# Substitutions in a minibinder against a Nostoc MpsC domain protein

The target was the Na+-translocating membrane potential-generating system MpsC domain-containing protein from an unclassified Nostoc.

Target sequence: MNLDIFIQELTETIKSGTEEGILKLIYFSDNAFEEFNNLGGGNVFKKMLVLPFISFKDKDLQVTISEVKLSESDRERFLKKLADKVQLECIANLTYQDKYTNISVSAPIGKIDDIYKLVFF

Starting minibinder: LRDLPWFRIPERVLPRVRRRRFRVGDAPLEELRWRDPEEDSVTYALAAYSRDGEVLAAFGITFRR

Predicted complex (target, then binder):
């Protein structure tokens, strides 16, 4: 799977409007979210993350991707924060747009066991 | 929230950032909202925190005209 195919899959999944589908394309660190769950947070962060994207279900949006460039010092700090399991592919800005809509999200994209994911730690 | 290198709040909008902190159970969350007149945009961001105040996860969504 290459990055372009992953972006296409992500876009089609967002257009389908299913929470489960969108979350399957996202990596959440088990250690971080275990702590959040132990505090009683449950799935609230994940649900709030998905809500904005569900509103695009019926729209024929075009998607573009651009790379977010980091300074050398920012790159070093970011790489120290990544879990050892994640091979960073890029830091992406994803833009979804039509005539009236322009929405962007910046997120790392990485590989875990040769599978691309959006990474939110 | 400013500790994430891919998620930066422009310095010009910092005084206008609206912040809401809340909890679900004991789990801390923070919502940020700001307008950027130069880009004609609005950004919403959400962060989940550890007990020690470290960012566990965060995202931001920017809407432009």
């Amino acid at each position: 799977m290459n990055l372009d195919i992953f972006i296409q899959e992500l876009t089609e999944t967002i257009k389908s409007g299913t929470e489960e589908g969108i979350l399957k394309l996202i990596y959440f660190s088990d250690n971080a979210f275990e702590e959040f769950n132990n505090l009683g947070g449950g799935n609230v962060f994940k649900k709030m993350l998905v809500l904005p994207f569900i509103s695009f279900k019926d729209k024929d949006l075009q998607v573009t991707i651009s790379e977010v460039k980091l300074s050398e010092s920012d790159r070093e700090r970011f790489l120290k924060k990544l879990a050892d399991k994640v091979q960073l592919e890029c830091i992406a800005n994803l833009t979804y747009q039509d005539k009236y809509t322009n929405i962007s999200v910046s997120a790392p994209i990485g590989k875990i066991d040769d599978i691309y994911k959006l990474v939110f730690f | 929230l400013r500790d994430l290198p891919w998620f930066r709040i422009p310095e010009r909008v910092l005084p206008r950032v609206r912040r809401r902190r809340f909890r679900v159970g004991d789990a801390p969350l923070e919502e940020l909202r700001w307008r950027d007149p130069e880009e004609d945009s609005v950004t919403y961001a959400l962060a989940a925190y550890s007990r020690d105040g470290e960012v566990l996860a965060a995202f931001g969504i920017t809407f432009r005209r």

All the structures and binding outcomes here came from computation, and none was measured.

## Step 1: A48→Y

We began in the binder's third strand, where A48, resting against the target's F36 and F45, became tyrosine. The result was a large predicted loss. No reliable bound arrangement emerged, probably because those two rings left too little room for a third. The starting design stayed.

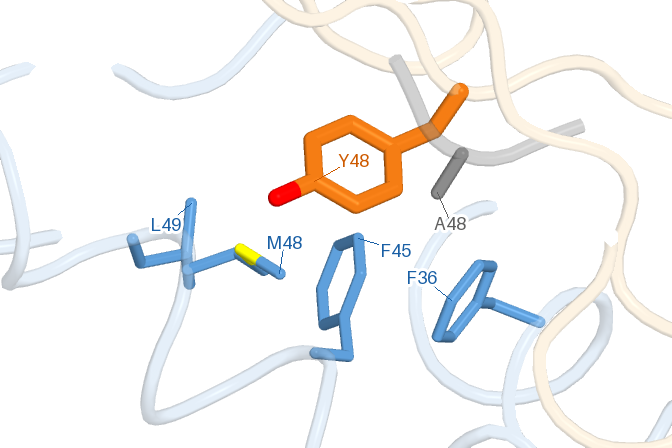
Binder A48→Y, with the old side chain gray, the new one orange, and target F36, F45, M48 and L49 blue. The close-ups each come from a single predicted structure, whose polar contacts are dashed; the text follows the consensus of the predictions, so the two can differ.

## Step 2: R64→D

Binder R64, in the fourth strand, paired its backbone with target N102, lay against that residue and hydrogen-bonded to target S104. With aspartate there, the design came out behind in the prediction and could not be placed with confidence. A short acid may have lacked arginine's reach along the target strand.

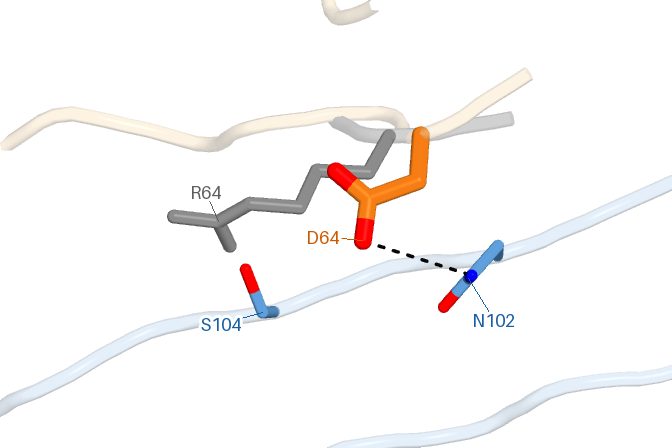
Binder R64→D beside target N102 and S104.

## Step 3: W6→I/S50→V

The binder's loop residue W6 nestled among target F78, I91, S106, P108 and F121, while its S50, in the third strand, only grazed target E35. This pair underperformed badly in silico, leaving no trustworthy complex. Isoleucine probably could not cover the surface that tryptophan had, although the two substitutions were not separated.

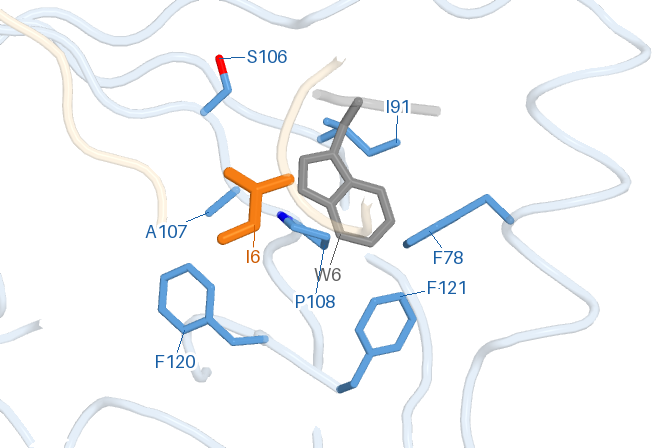
Binder W6→I, overlaid on the earlier design's pose, among target F78, I91, S106, P108 and F121.

## Step 4: A27→I/A48→L

Binder A27, in the second strand, touched target F36 and L39 and made a backbone hydrogen bond with the latter. Binder A48 faced target F36 and F45. Predicted binding was far weaker, with no dependable placement. As in step 1, crowding seemed likely, though either enlarged side chain could have caused it.

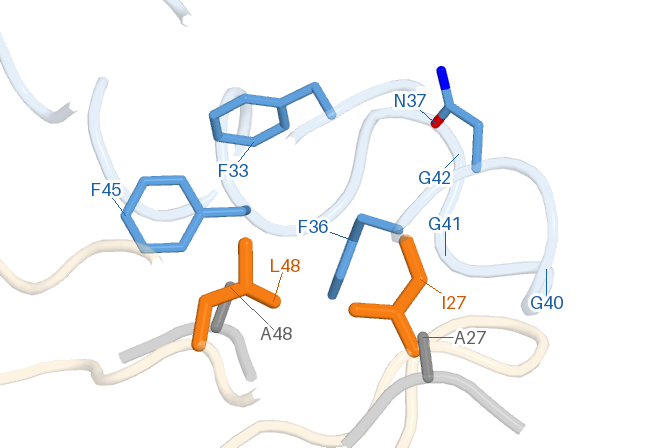
Binder A27→I/A48→L, overlaid on the earlier design's pose, near target F33, F36, G40, G41 and F45.

## Step 5: L14→A/A57→T

The binder's L14 sat in a loop without lasting target contact, and its A57, in the fourth strand, met target F33 and F45. The pair came out ahead in the prediction and became the best design so far.

Binder A14 still had no steady partner, while T57 touched target F45 and F121. Binder W6 added target A107, though binder L56 left target A32 and binder R64 lost its bond to target S104. Threonine's modest extra bulk may have suited the aromatic surface, but its share of the gain was not isolated.

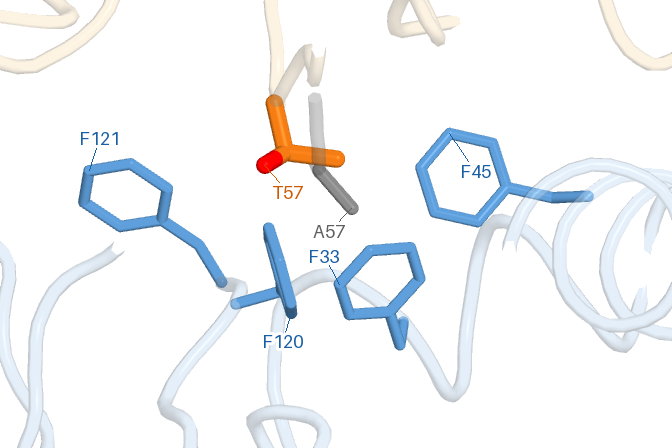
Binder A57→T with target F33, F45, F120 and F121.

## Step 6: V24→A/F59→L

Here two binder side chains shrank. V24, in the first strand, touched target V44, and F59, in the fourth, lay among target F45, M48, L49 and F120. Predicted binding was about the same, and the pair was not kept.

Binder A24 still reached target V44, now joined by binder F22, while binder L59 retained target L49 and F120. Smaller nonpolar side chains apparently preserved enough of the hydrophobic contact.

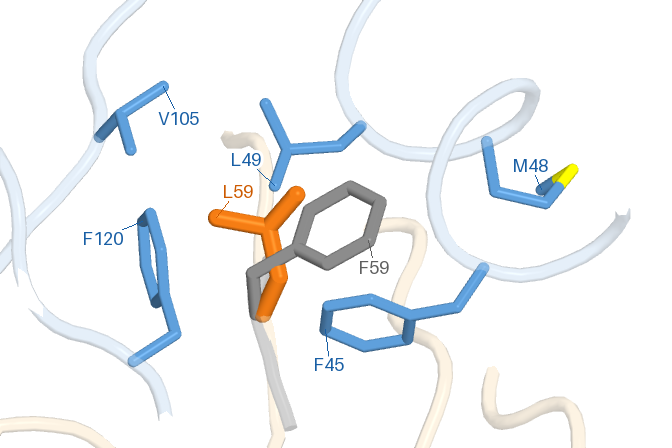
Binder F59→L among target F45, M48, L49 and F120.

## Step 7: D26→R

What about reversing a charge? The binder's loop residue D26 leaned on target L39 and shared a backbone hydrogen bond with it. Arginine came out roughly level in the prediction and was not adopted. Both interactions survived, suggesting that the backbone mattered more here than the charge.

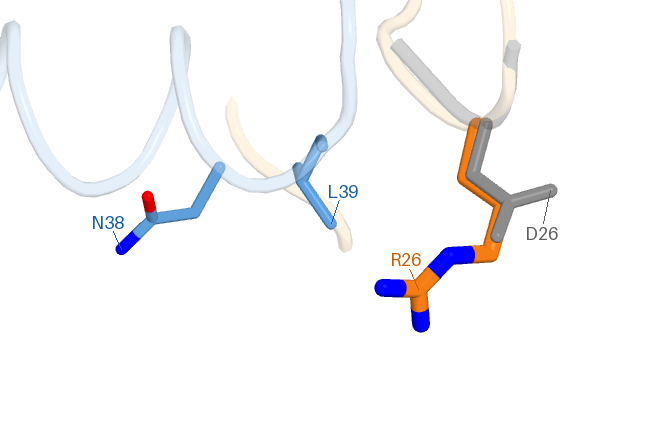
Binder D26→R beside target N38 and L39.

## Step 8: D3→R/A27→V

Binder D3, in a loop, formed a salt bridge with target R77 and touched target K81. Binder A27 lay against target F36 and L39. The design fell far behind in the prediction, and its position on the target was uncertain. Arginine may have been repelled by those basic residues, and valine may have been cramped.

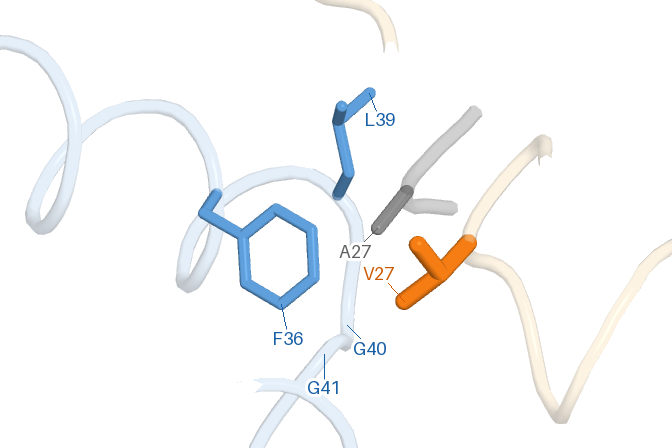
Binder A27→V near target F36, L39, G40 and G41.

## Step 9: A27→V/Y49→F

Binder A27, against target F36 and L39, again became valine, while binder Y49, a third-strand residue that just brushed target F36, lost its hydroxyl. This was a predicted loss, so the step 5 design stood.

Binder V27 kept alanine's neighbours, F49 had no persistent contact, and R64 regained its bond to target S104. Those contacts did not explain the loss, though a branched residue at 27 was again a suspect.

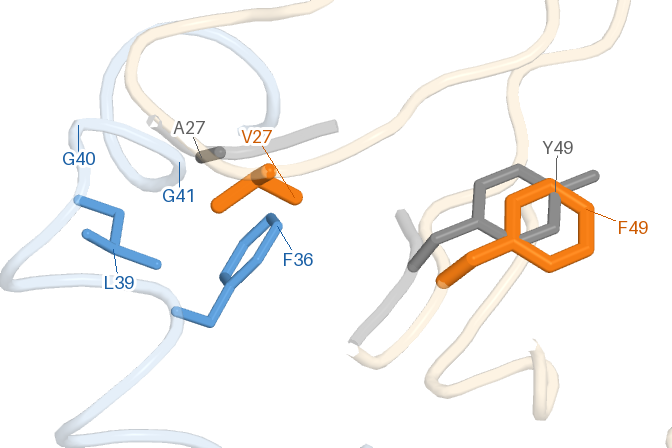
Binder A27→V/Y49→F with target F36, L39, G40 and G41.

## Step 10: Y49→F/F63→Y

This time the change at binder Y49, which skimmed target F36, came with one at binder F63, a fourth-strand residue resting on target I103. The pair outperformed the best design so far in silico, and both substitutions were carried forward.

Each ring kept its partner. Elsewhere, binder P5 gained target V68, binder W6 exchanged target A107 for I91 and F120, and binder L46 lost target F45. The loop may have settled more favorably, but neither substitution could be credited alone.

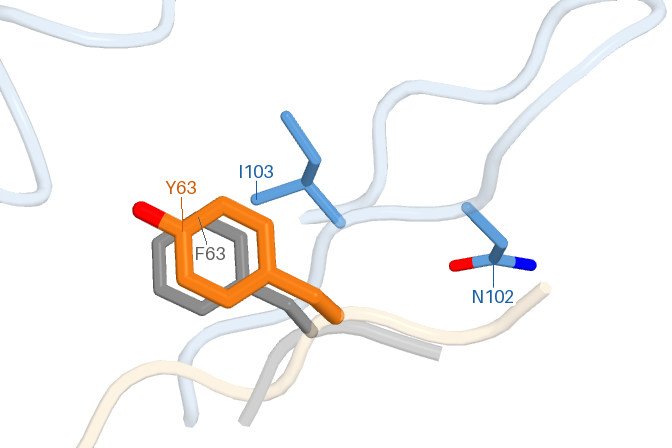
Binder F63→Y beside target N102 and I103.

## Step 11: L1→M/L29→F

The binder's first residue, L1, had no regular target partner, and its L29, in the second strand, touched target F36. Predicted binding was much weaker.

Binder M1 remained unengaged, while F29 spread across target F36, V44 and F45. Other contacts appeared, including a salt bridge from binder R51 to target E35, but binder D26 and A27 lost their backbone bonds to target L39. The ring may have pried that stretch of backbone away.

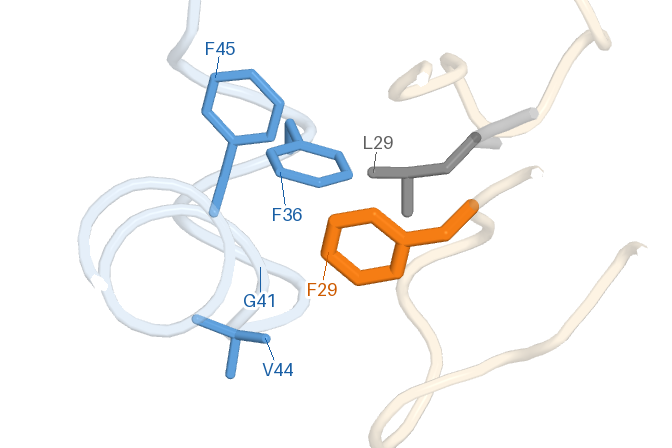
Binder L29→F against target F36, G41, V44 and F45.

## Step 12: D26→R/L29→F

Binder D26 held target L39 through its backbone, and binder L29 met target F36. Replacing both underperformed in silico.

Binder F29 reached target F36, G41, V44 and F45, while binder R26 touched target L39 without the hydrogen bond. Arginine alone had kept that bond in step 7, on an earlier design, so phenylalanine was the likelier cause.

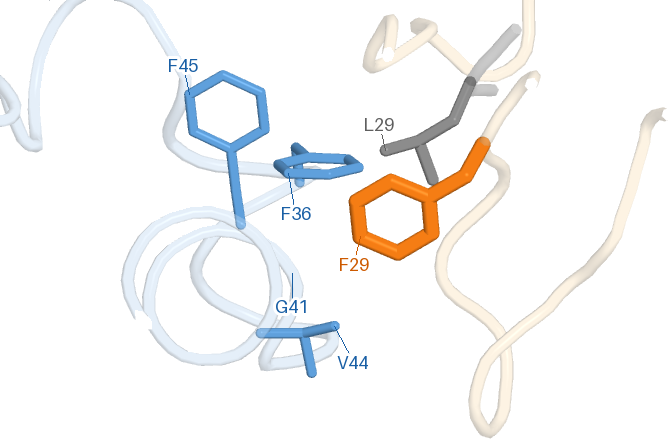
Binder L29→F with target F36, G41, V44 and F45 around it.

## Step 13: D26→E/F59→Y

Binder D26, bonded to the backbone of target L39, was lengthened, and binder F59, surrounded by target F45, M48, L49, P52 and F120, acquired a hydroxyl. A large predicted loss followed.

Binder E26 preserved the old contacts. Binder Y59 hydrogen-bonded to the backbone of target M48 and L49 but no longer lay against target M48 or P52, and binder W6 lost target I91 and F120. Burying a polar group in this oily patch plausibly cost more than the bonds repaid, though glutamate could have contributed.

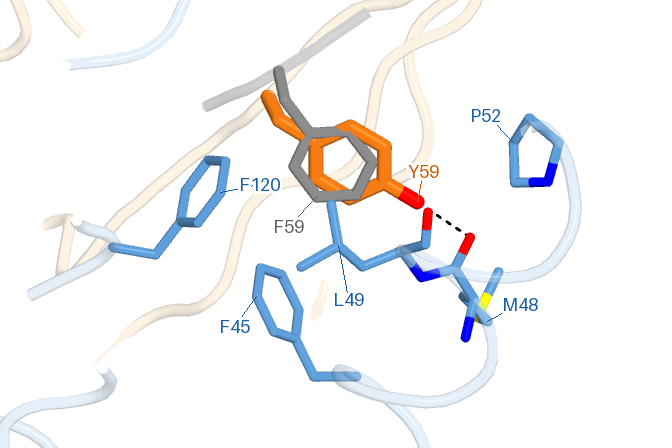
Binder F59→Y among target F45, M48, L49, P52 and F120.

## Step 14: A27→Y/R51→L

Both binder residues touched target L39: R51 from a loop, and A27 with a backbone bond and a further contact to target F36. The variant came out far behind in the prediction.

Binder Y27 lay against target E35, F36 and L39 and hydrogen-bonded to the glutamate, while binder L51 made no lasting contact. The backbone bonds from binder positions 26 and 27 to target L39 disappeared. As in step 11, a large ring may have displaced the backbone.

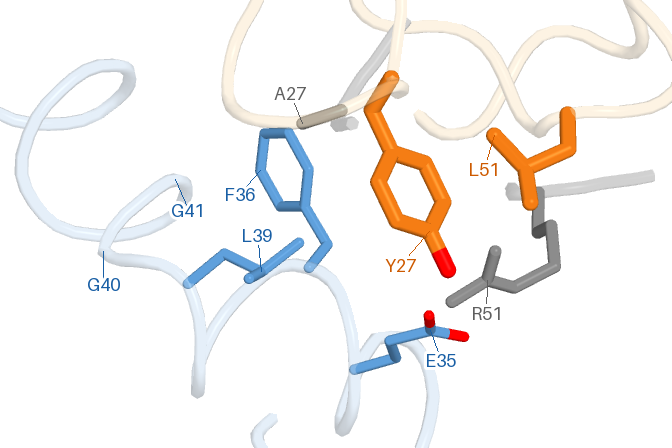
Binder A27→Y/R51→L near target E35, F36 and L39.

## Step 15: D26→M/A27→V

Binder D26 and A27 both touched target L39 and bonded to its backbone, with the alanine also meeting target F36. Changing them together made predicted binding far weaker, and no convincing complex formed. Every design with a larger residue at 27 had now fallen behind, which suggested a tight space, although each carried a second substitution.

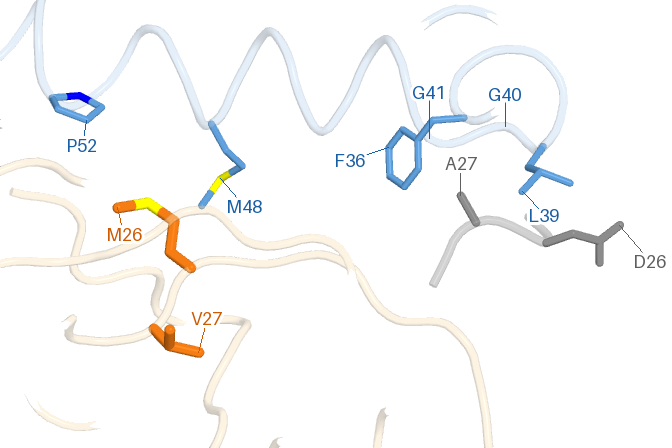
Binder D26→M/A27→V, overlaid on the earlier design's pose, with target F36, L39, G40 and G41.

## Step 16: V24→M/I61→V

Binder V24 touched target V44, and binder I61, in the fourth strand, bridged target P52, I103 and V105. The pair gave a predicted loss, leaving the step 10 design in place.

Binder M24 kept its partner, but binder V61 no longer reached target I103, and binder W6 lost target I91 and F120. Valine may have been too short for the gap, though methionine's effect was not separated out.

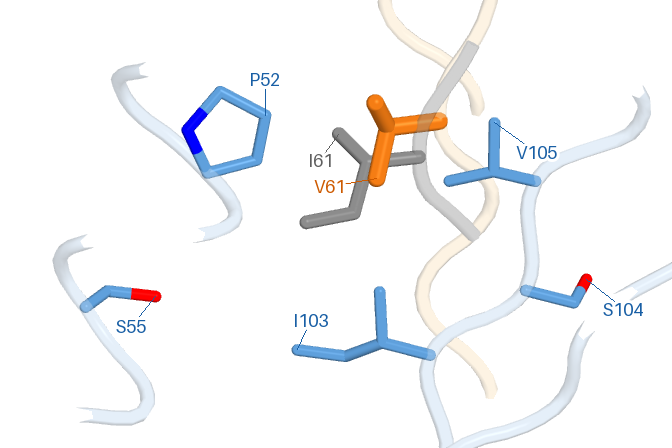
Binder I61→V among target P52, I103 and V105.

## Step 17: L4→F

Binder L4, in the loop near the amino terminus, rested on target F78. With phenylalanine there, predicted binding was stronger, and this became the best design so far.

Binder F4 still met target F78, and new contacts joined binder R2, W6 and V24 to target R77, A107 and G41, respectively. Since it came alone, this substitution earned the credit. Pairing two aromatic rings probably seated the loop more snugly.

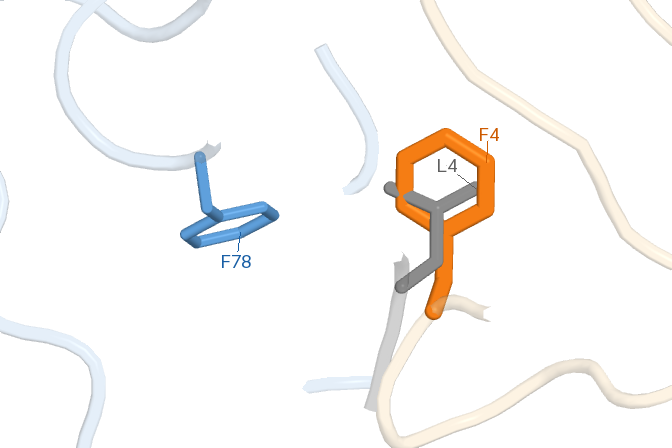
Binder L4→F beside target F78.

## Step 18: L29→F/Y63→F

Binder L29 touched target F36, and binder Y63 lay on target I103. With phenylalanine at both positions, the design underperformed heavily in silico and was dropped.

Binder F29 again added target V44 and F45, and binder F63 kept target I103, but binder R2, P5 and W6 lost target R77, V68 and F120, respectively. The ring at 29 may have shifted the binder, and removing the hydroxyl at 63 may have undone some of step 10.

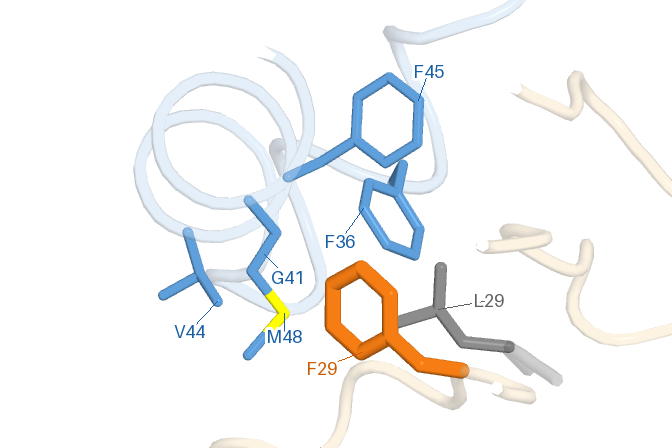
Binder L29→F near target F36, V44, F45 and M48.

## What the predictions favored

The best design overall came from step 17 and carried L4→F/L14→A/Y49→F/A57→T/F63→Y. It came out far ahead of the start in the prediction, with a confidently modelled interface.

Final sequence: LRDFPWFRIPERVAPRVRRRRFRVGDAPLEELRWRDPEEDSVTYALAAFSRDGEVLTAFGITYRR

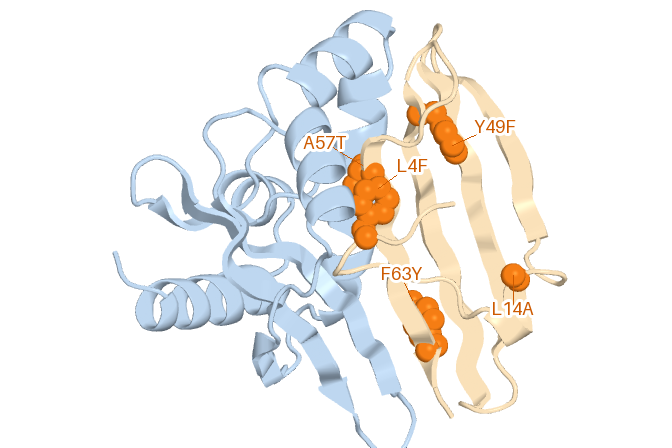
The whole final complex, with the target pale blue, the binder pale orange and the side chains changed from the start as orange spheres.

So what did this target want? Around its F78 and I91, the predictions favored a binder loop with aromatic F4 and W6 flanking P5. Over its helical F36, F45, M48 and L49, they favored closely fitted, mostly nonpolar binder side chains: alanine at 27 and 48, leucine at 29, threonine at 57 and phenylalanine at 59, where leucine also seemed tolerated. Binder I61 and Y63 covered target I103. Backbone hydrogen bonds tied binder 26 and 27 to target L39, and binder 62 and 64 to target S104 and N102.

The predictions disfavored designs with extra bulk at binder 27, 29 or 48, a smaller residue at 6 or 61, tyrosine at 59 or aspartate at 64, though most of that evidence came from paired substitutions. Above all, they favored keeping the backbone paired with target L39 over adding side-chain contacts around it.